A methionine, with its long, flexible, oily side chain, sits in a helix of the target, a LuxR family transcriptional regulator from Bacteroidota. The surrounding site mixes nonpolar, polar and charged residues, and the binder is a nanobody (VHH).

Target sequence: MIKVHIADDHKMLVEGLRLAINESEVAEVSDVSFSLNECRKMLTQALPDVLLLDISMPDGNGIEFCSEIHESYPGVKILILTSHDEYTMVNRAMSAGASGYILKNALSEEVIKGIETVLSGEIFLSHQIDLLVKKCTGDTVWLTVREQELLCHIVNGLTNQEIAEQMYLSVETIKTYRKNLIQKLGARNSMDLVRIAIQDKWI

Starting nanobody: QLQLVESGGGLVQAGGSLRLSCTASGSSTIMGWFRQGPGKEREFVAYITVRKDRPYYADSVKGRFTISRDNAKNTLYLQMNSLKSEDTAVYYCAARDDDSRKDYFVWGKGTRVTVSS

Computed backbone of the complex, before any changes:
């Protein structure tokens, strides 16, 4: 029996998922947490086969948490369950080590299929997300962890010198990376880069 | 360091208007407005460049808000018309420090706008 841990602060959604998963005869919900801190504590005591993770949690960033869990417990398959349907969020989640991405408006059958798929070692995207990713084929922008880190520092107003110190790089390297980010994200200028970062949720 | 001082926030009824100002301590070629509503993430509102004097707006405010600047006074304006409760937020001025060696952005402290229904 597949063990599932649900980390989501929406109690009605969690109850519906618990019922659907337990009735599937494929998986069972072994644990539920309503915050990232609670989830972290529970994972030190018992590891699920699949972590069903909401990225919009009250006490932190679920994508950062996804990266933390993936590094700490690489055997746990992480399946994102969220209301966010932006391509940039899918990119960030998958880069952080998620094995799948499901919208909260997905049918319970999709969630069950997602659980089975990620345990088989394959990537699962719910139907709406799969369509979104296919529309972005070819010229889809994908930022590395370093590029995302740099973008965050730029938005927070750090100078090139401060960024160089934070990232252990030279100031000239930071200037080059900044120019490359502007071009890569199709920004018209440096303010437009800040707009894209915030509006499209790259940070 | 370039400094930004916002003003003009306050309480207004839905459908009303406000004009925000942001005075910069020095010149900047690019200035803009962002906002953060209660319990929400910061979001983009508008920006304008001095050389092209060409505004760019978020879809949610297009047609209702007008960004402009007075280059002689280093002052950025945001005229907000037809205000909705969703426009309630702290509004932040942002500008690029044009010092040739720094090339970074500066944020103001913000001015609060509350739209009552």
């Amino acid at each position: 029996m597949i063990k599932v841990h649900i980390a989501d602060d929406h109690k009605m959604l969690v109850e519906g998922l618990r019922l659907a998963i337990n009735e599937s005869e494929v998986a069972e919900v072994s644990d539920v947490s309503f915050s990232l801190n609670e989830c972290r504590k529970m994972l030190t005591q018992a590891l699920p086969d699949v972590l069903l993770l909401d990225i919009s949690m009250p006490d932190g960033n679920g994508i950062e948490f996804c990266s933390e869990i993936h590094e700490s417990y690489p055997g746990v398959k992480i399946l994102i369950l969220t209301s966010h349907d932006e391509y940039t969020m899918v990119n960030r989640a998958m880069s952080a080590g998620a094995s799948g991405y499901i919208l909260k408006n997905a049918l319970s059958e999709e969630v069950i299929k997602g659980i089975e798929t990620v345990l088989s070692g394959e990537i699962f995207l719910s139907h709406q997300i799969d369509l979104l990713v296919k529309k972005c084929t070819g010229d889809t922008v994908w930022l590395t962890v370093r590029e995302q880190e740099l973008l965050c520092h730029i938005v927070n107003g750090l100078t090139n010198q401060e960024i160089a110190e934070q990232m252990y790089l030279s100031v000239e390297t930071i200037k080059t990376y900044r120019k490359n980010l502007i071009q890569k994200l199709g920004a018209r200028n440096s303010m437009d880069l800040v707009r894209i970062a915030i509006q499209d949720k790259w940070i | 360091q370039l400094q930004l001082v916002e003003s003009g926030g306050g309480l207004v009824q839905a459908g009303g208007s406000l004009r925000l100002s942001c005075t910069a301590s020095g010149s900047s070629t690019i200035m803009g407005w962002f906002r953060q509503g209660p319990g929400k993430e910061r979001e983009f509102v508008a920006y304008i460049t001095v050389r092209k004097d060409r505004p760019y707006y978020a879809d949610s405010v297009k047609g209702r808000f007008t960004i402009s600047r007075d280059n002689a006074k280093n002052t950025l304006y945001l005229q907000m018309n037809s205000l909705k409760s969703e426009d309630t937020a702290v509004y932040y001025c942002a500008a690029r420090d044009d010092d040739s060696r720094k090339d970074y952005f500066v944020w103001g402290k913000g001015t609060r706008v509350t739209v009552s229904s």

The structures here are computed models, and every binding outcome is a prediction drawn from them, not a measurement. Numbering is sequential along each chain and follows no antibody scheme. The methionine is target M191; all residues mentioned from 154 upward are the target's, and the rest are the binder's. Each trial changes the incumbent, the best design so far, and is compared with it.

## Trial 1: I30S

What happens when I30S puts a small, polar serine in the binder's first variable loop, CDR1?

Prediction: I30S scores below the starting design, which remains the incumbent. Neither version can be placed reliably on the target, so no contacts explain the difference.

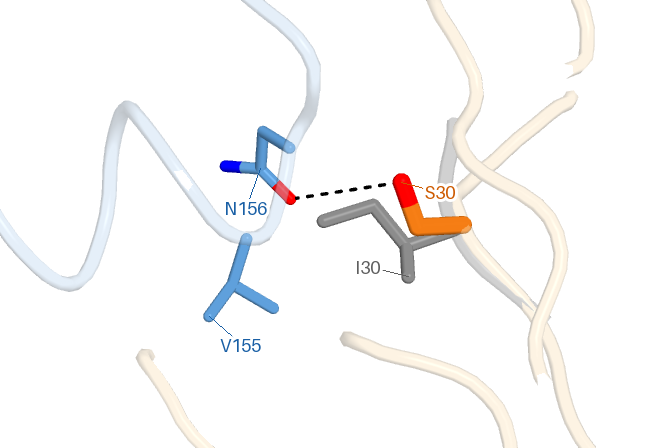
I30S near target V155 and N156, with the old binder overlaid on the new pose, the old side chain gray, the new one orange and target residues blue. Dashes in these pictures mark polar contacts in a single prediction; only those that persist from model to model count as bonds in the text.

## Trial 2: K102D

How does the binder fare when K102D reverses a charge in its long third variable loop, CDR3?

Prediction: K102D is predicted to be advantageous, and the variant becomes the incumbent. The lysine version has no dependable pose, whereas D102 rests against target N160 and hydrogen bonds to it. Aspartate's short carboxylate is a good hydrogen bond acceptor, which may help settle CDR3 here.

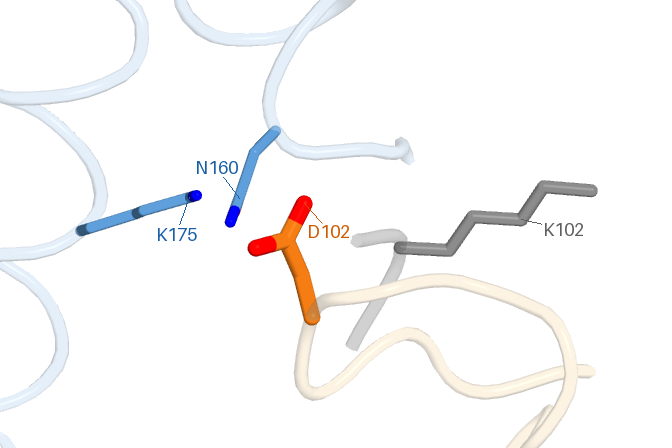
K102D with target N160 and K175.

## Trial 3: R96M

What comes of R96M, which trades a charged arginine for methionine early in CDR3?

Prediction: R96M scores about level with the incumbent and is not kept. R96 only grazes target S190, while M96 lies against both S190 and M191. Binder A94 gains contact with M191, F105 shifts from S190 to V194, and D103 forms a salt bridge with R178. However, binder R42 leaves I198 and Y56 leaves R195, so the gains and losses may cancel.

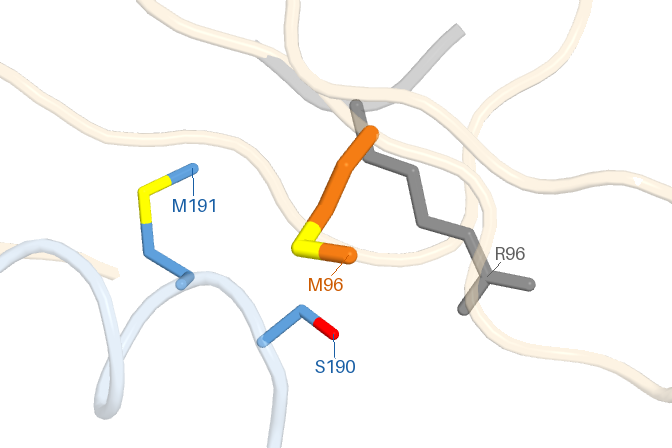
R96M beside target S190 and M191.

## Trial 4: I30L

Does it matter if I30L moves the branch point of this CDR1 side chain?

Prediction: I30L is predicted to be tolerated, with no clear gain, so I30 stays. Both side chains touch target N189 and M191, suggesting that either nonpolar shape fits. Added contacts from binder A94 to M191 and F105 to V194 make little apparent difference.

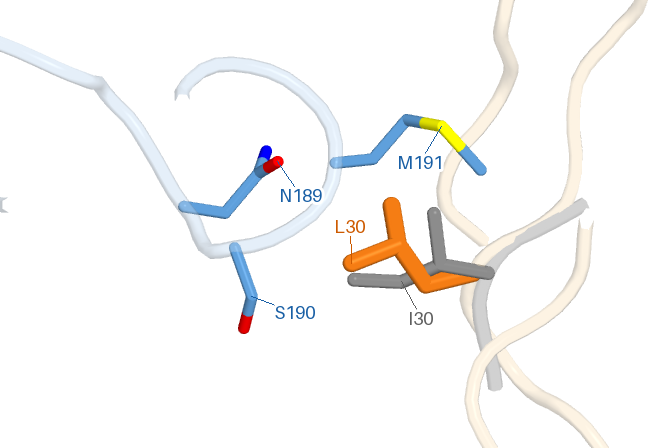
I30L with target N189, S190 and M191.

## Trial 5: A95L

What does A95L do by enlarging a nonpolar side chain at the base of CDR3?

Prediction: With A95L, predicted binding is far weaker, and the change is dropped. A95 makes only glancing contact with target M191, and the leucine variant has no reliable placement. Leucine may crowd the base of the loop, although there are no new contacts to confirm this.

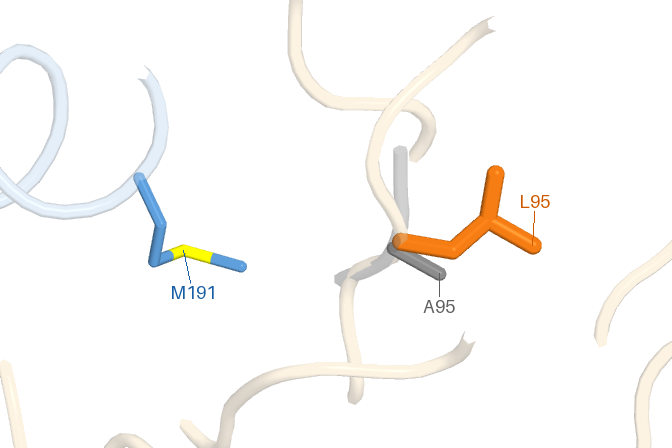
A95L overlaid on the incumbent's pose, beside target M191.

## Trial 6: F105H

How does F105H, a swap to a smaller and more polar ring late in CDR3, compare?

Prediction: F105H scores far below the incumbent and is discarded. F105 presses against target S190 and M191, but with histidine the model finds no convincing arrangement. A ring carrying polar nitrogens is plausibly a poor partner for the oily methionine.

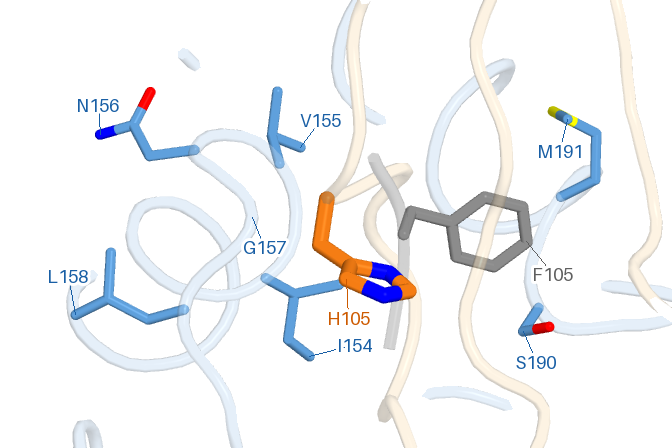
F105H superposed on the incumbent's pose, with target residues including I154, V155, S190 and M191.

## Trial 7: Y47N

What follows when Y47N replaces a ring with a short amide at the edge of the second variable loop, CDR2?

Prediction: Y47N is predicted to be severely damaging, so Y47 stays. The tyrosine lies against target M191 and D192 and hydrogen bonds to D192, while the variant's pose is uncertain. Asparagine can also form hydrogen bonds, but probably lacks the reach and broad surface to serve both neighbors.

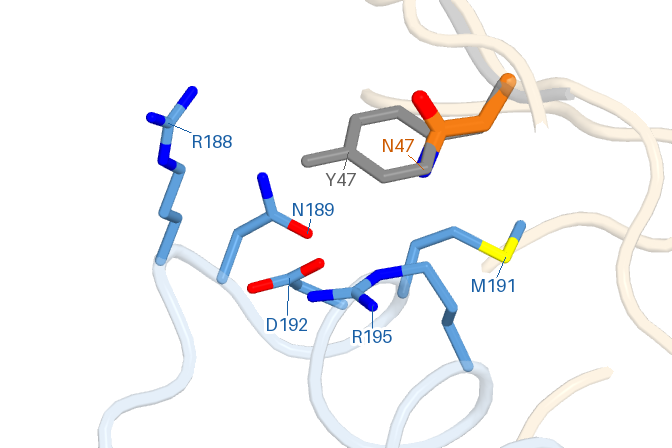
Y47N overlaid on the incumbent's pose, near target R188, N189, M191, D192 and R195.

## Trial 8: A94W

What is the effect of A94W, which places tryptophan at the start of CDR3?

Prediction: Predicted binding is much weaker with A94W, and alanine is retained. A94 just brushes target M191, and the tryptophan variant cannot be positioned with confidence. As at position 95, a light contact need not mean spare room, and the double ring may simply be too large.

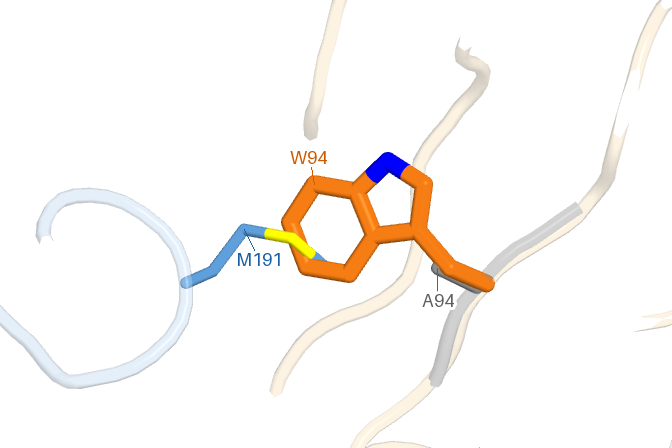
A94W superposed on the incumbent's pose, next to target M191.

## Trial 9: Y104R

How does CDR3 respond to Y104R, an exchange of an aromatic ring for a flexible, positive side chain?

Prediction: Y104R scores above the incumbent and is carried forward with K102D. Y104 spans the target loop at G157, L158 and T159, whereas R104 touches only T159. Meanwhile, binder F105 gains contact with V194. Arginine may let CDR3 sit differently, but that V194 contact also appears in trials 3 and 4 without benefit, so the contacts do not fully explain the gain.

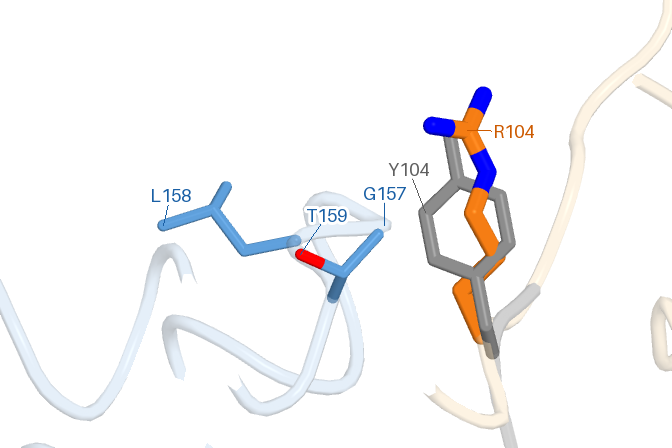
Y104R alongside target G157, L158 and T159.

## Trial 10: F105I

What if F105I replaces the neighboring flat ring with a branched, nonpolar side chain?

Prediction: Predicted binding is stronger with F105I, which joins the incumbent. F105 contacts target M191 and V194, and I105 keeps both while adding S190. Binder D102 gains hydrogen bonds to N160, including its backbone, and D103 gains one to S190, though W107 loses contact with I198. Isoleucine, nonpolar where histidine is polar, may preserve the oily contact while its smaller size lets the loop draw closer.

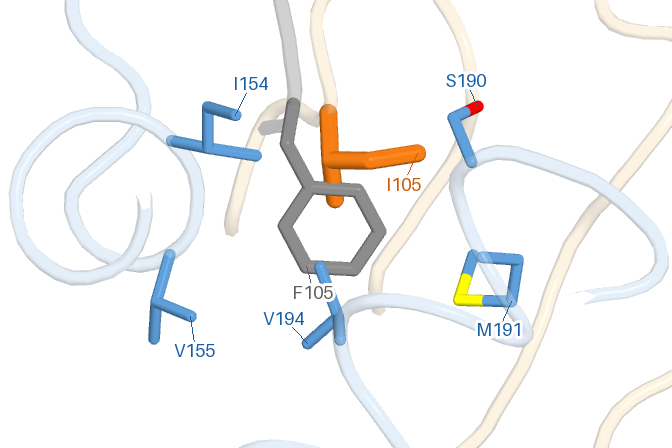
F105I among target I154, V155, S190, M191 and V194.

## Trial 11: R104E

What does reversing the charge in CDR3 with R104E do?

Prediction: R104E scores below the incumbent and is set aside. In the incumbent, R104 now lies against target G157 and T159 and hydrogen bonds to the G157 backbone. E104 instead contacts T159 and N160, bonding to the N160 backbone. Binder D102 loses its hold on N160 and forms a salt bridge with K175, while D103 gains contact with S190. The new interactions apparently fail to repay those lost at G157 and N160.

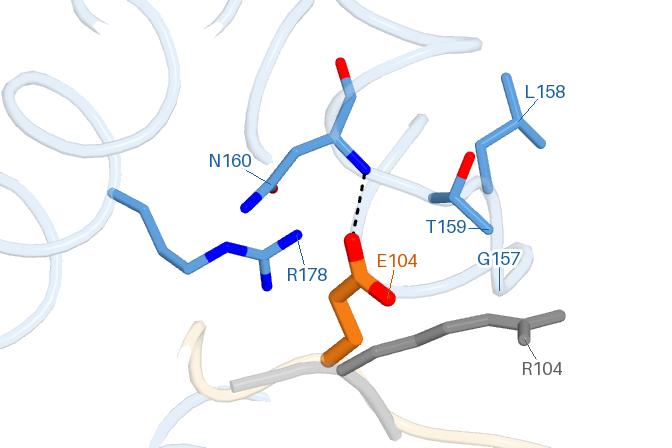
R104E with target G157, L158, T159, N160 and R178.

## Trial 12: R104D

How does a shorter acidic side chain, introduced by R104D, fare at the same position?

Prediction: R104D is predicted to be strongly damaging and is not adopted. D104 keeps the contact with target T159 and makes a salt bridge with R178, but gives up arginine's contact and hydrogen bond with G157. Binder D103 gains contact with S190, while D102 loses its bond to the N160 backbone. Both acids thus disturb D102, perhaps because another negative charge beside D102 and D103 rearranges the loop.

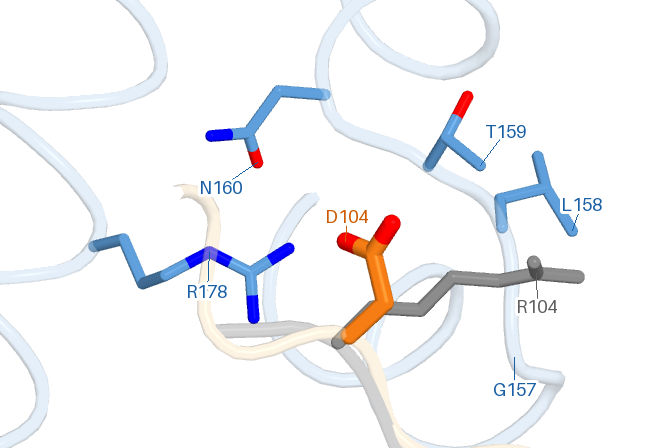
R104D near target G157, L158, T159, N160 and R178.

## Trial 13: R101K

Does R101K, which swaps one positive side chain for another in mid-CDR3, make a difference?

Prediction: Predicted binding is essentially unchanged by R101K, and R101 remains. Neither residue holds a consistent contact with the target, which probably explains why the swap matters so little.

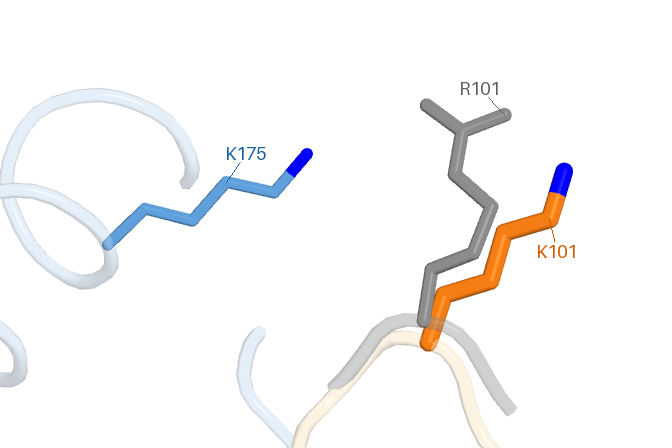
R101K shown with target K175.

## Trial 14: R104I

What happens when R104I presents an uncharged, branched side chain to the target loop?

Prediction: R104I is predicted to be tolerated, roughly matching the incumbent without replacing it. I104 keeps the contacts with target G157 and T159 but lacks arginine's hydrogen bond to the G157 backbone. In this design, covering the loop seems sufficient even without a positive charge.

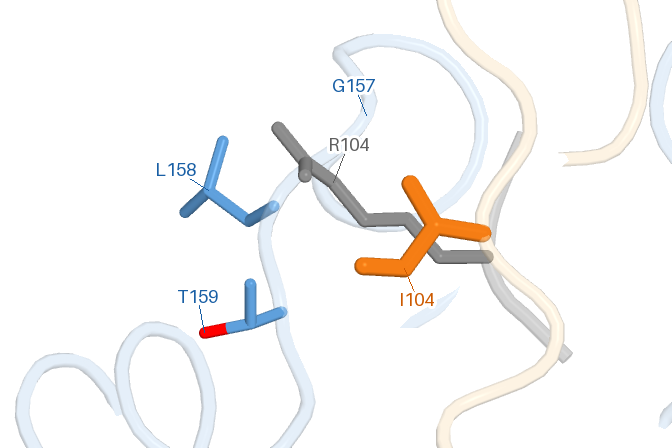
R104I beside target G157, L158 and T159.

## Trial 15: R96M

How does R96M fare now that CDR3 also carries R104 and I105?

Prediction: This time R96M scores above the incumbent and is kept. R96 only skims target S190 and M191, whereas M96 settles against both, offering a flexible, nonpolar partner to the target's methionine. Binder R104 gains contact with L158 and W107 regains I198, although I105 loses S190. The R42 and Y56 contacts lost in trial 3 survive here, which may be why the same change now helps.

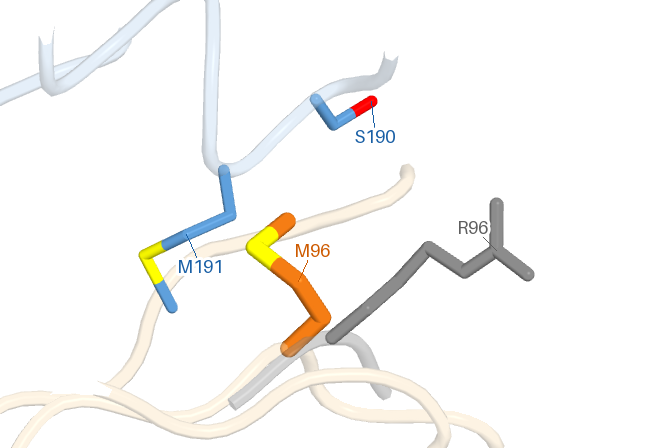
R96M next to target S190 and M191.

## Trial 16: T49I

What results from T49I, which makes a branched CDR2 side chain larger and nonpolar?

Prediction: T49I scores on a par with the incumbent, so T49 stays. Threonine has no lasting target contact, and isoleucine only just reaches target N189. Binder Y56 also loses contact with R195, leaving no evident net benefit.

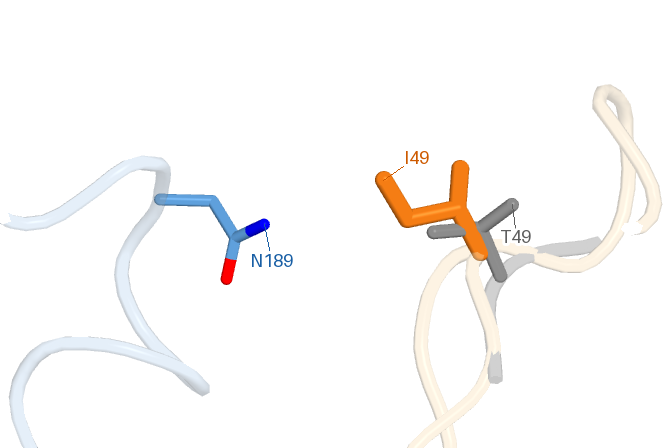
T49I near target N189.

## Trial 17: R104I

What does R104I do with M96 present in the same loop?

Prediction: Predicted binding is now weaker with R104I, and arginine is retained. R104 stretches across target G157, L158 and T159, while I104 misses L158. Binder D102 also loses contact with T159, and W107 with I198. The L158 and I198 contacts both arrive with R96M, so isoleucine may undo part of that gain, which would explain the contrast with trial 14.

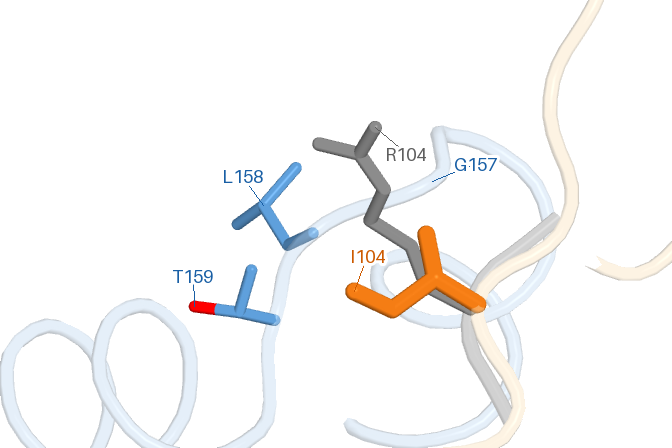
R104I with target G157, L158 and T159.

## The overall best design

The last incumbent, from trial 15, combines R96M, K102D, Y104R and F105I, all in CDR3. It scores far above the starting design, and its interface is modeled with confidence.

Final nanobody: QLQLVESGGGLVQAGGSLRLSCTASGSSTIMGWFRQGPGKEREFVAYITVRKDRPYYADSVKGRFTISRDNAKNTLYLQMNSLKSEDTAVYYCAAMDDDSRDDRIVWGKGTRVTVSS

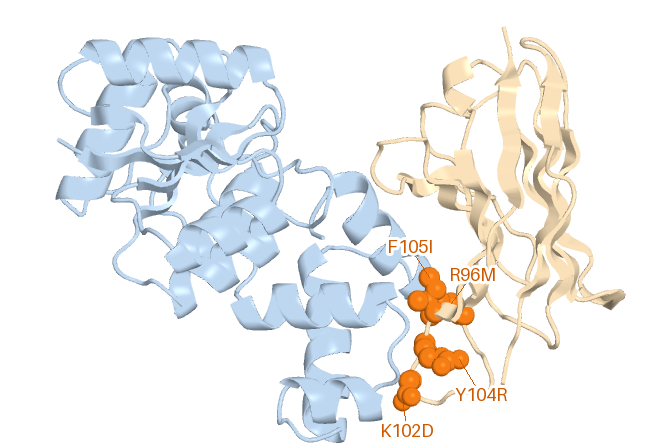
The whole final complex, with the target pale blue, the binder pale orange and the side chains that differ from the start as orange spheres.

## What this target wants from a binder

The predictions favor a largely nonpolar enclosure around target M191, built from binder I30, F34, Y47, A94, M96 and I105. Position 30 accepts isoleucine or leucine, position 105 prefers isoleucine to phenylalanine, and methionine helps at 96 once R104 and I105 are present. Tyrosine at 47 supplies both a ring for M191 and a hydrogen bond to D192. Binder F34, R42, F44, Y56 and W107 together cover target V194, R195 and I198, though no trial tests them.

Around that core, the models favor aspartate at 102 to hydrogen bond with target N160, alongside D103 bonding to S190. Arginine is the preferred residue tried at 104, where it reaches along target G157, L158 and T159.

The predictions argue against bulk at binder positions 94 and 95, a short amide at 47, a polar ring at 105 and an acid at 104, even one that gains a salt bridge. They also favor retesting neutral changes as their neighbors change, since a tolerated change can later become advantageous or damaging.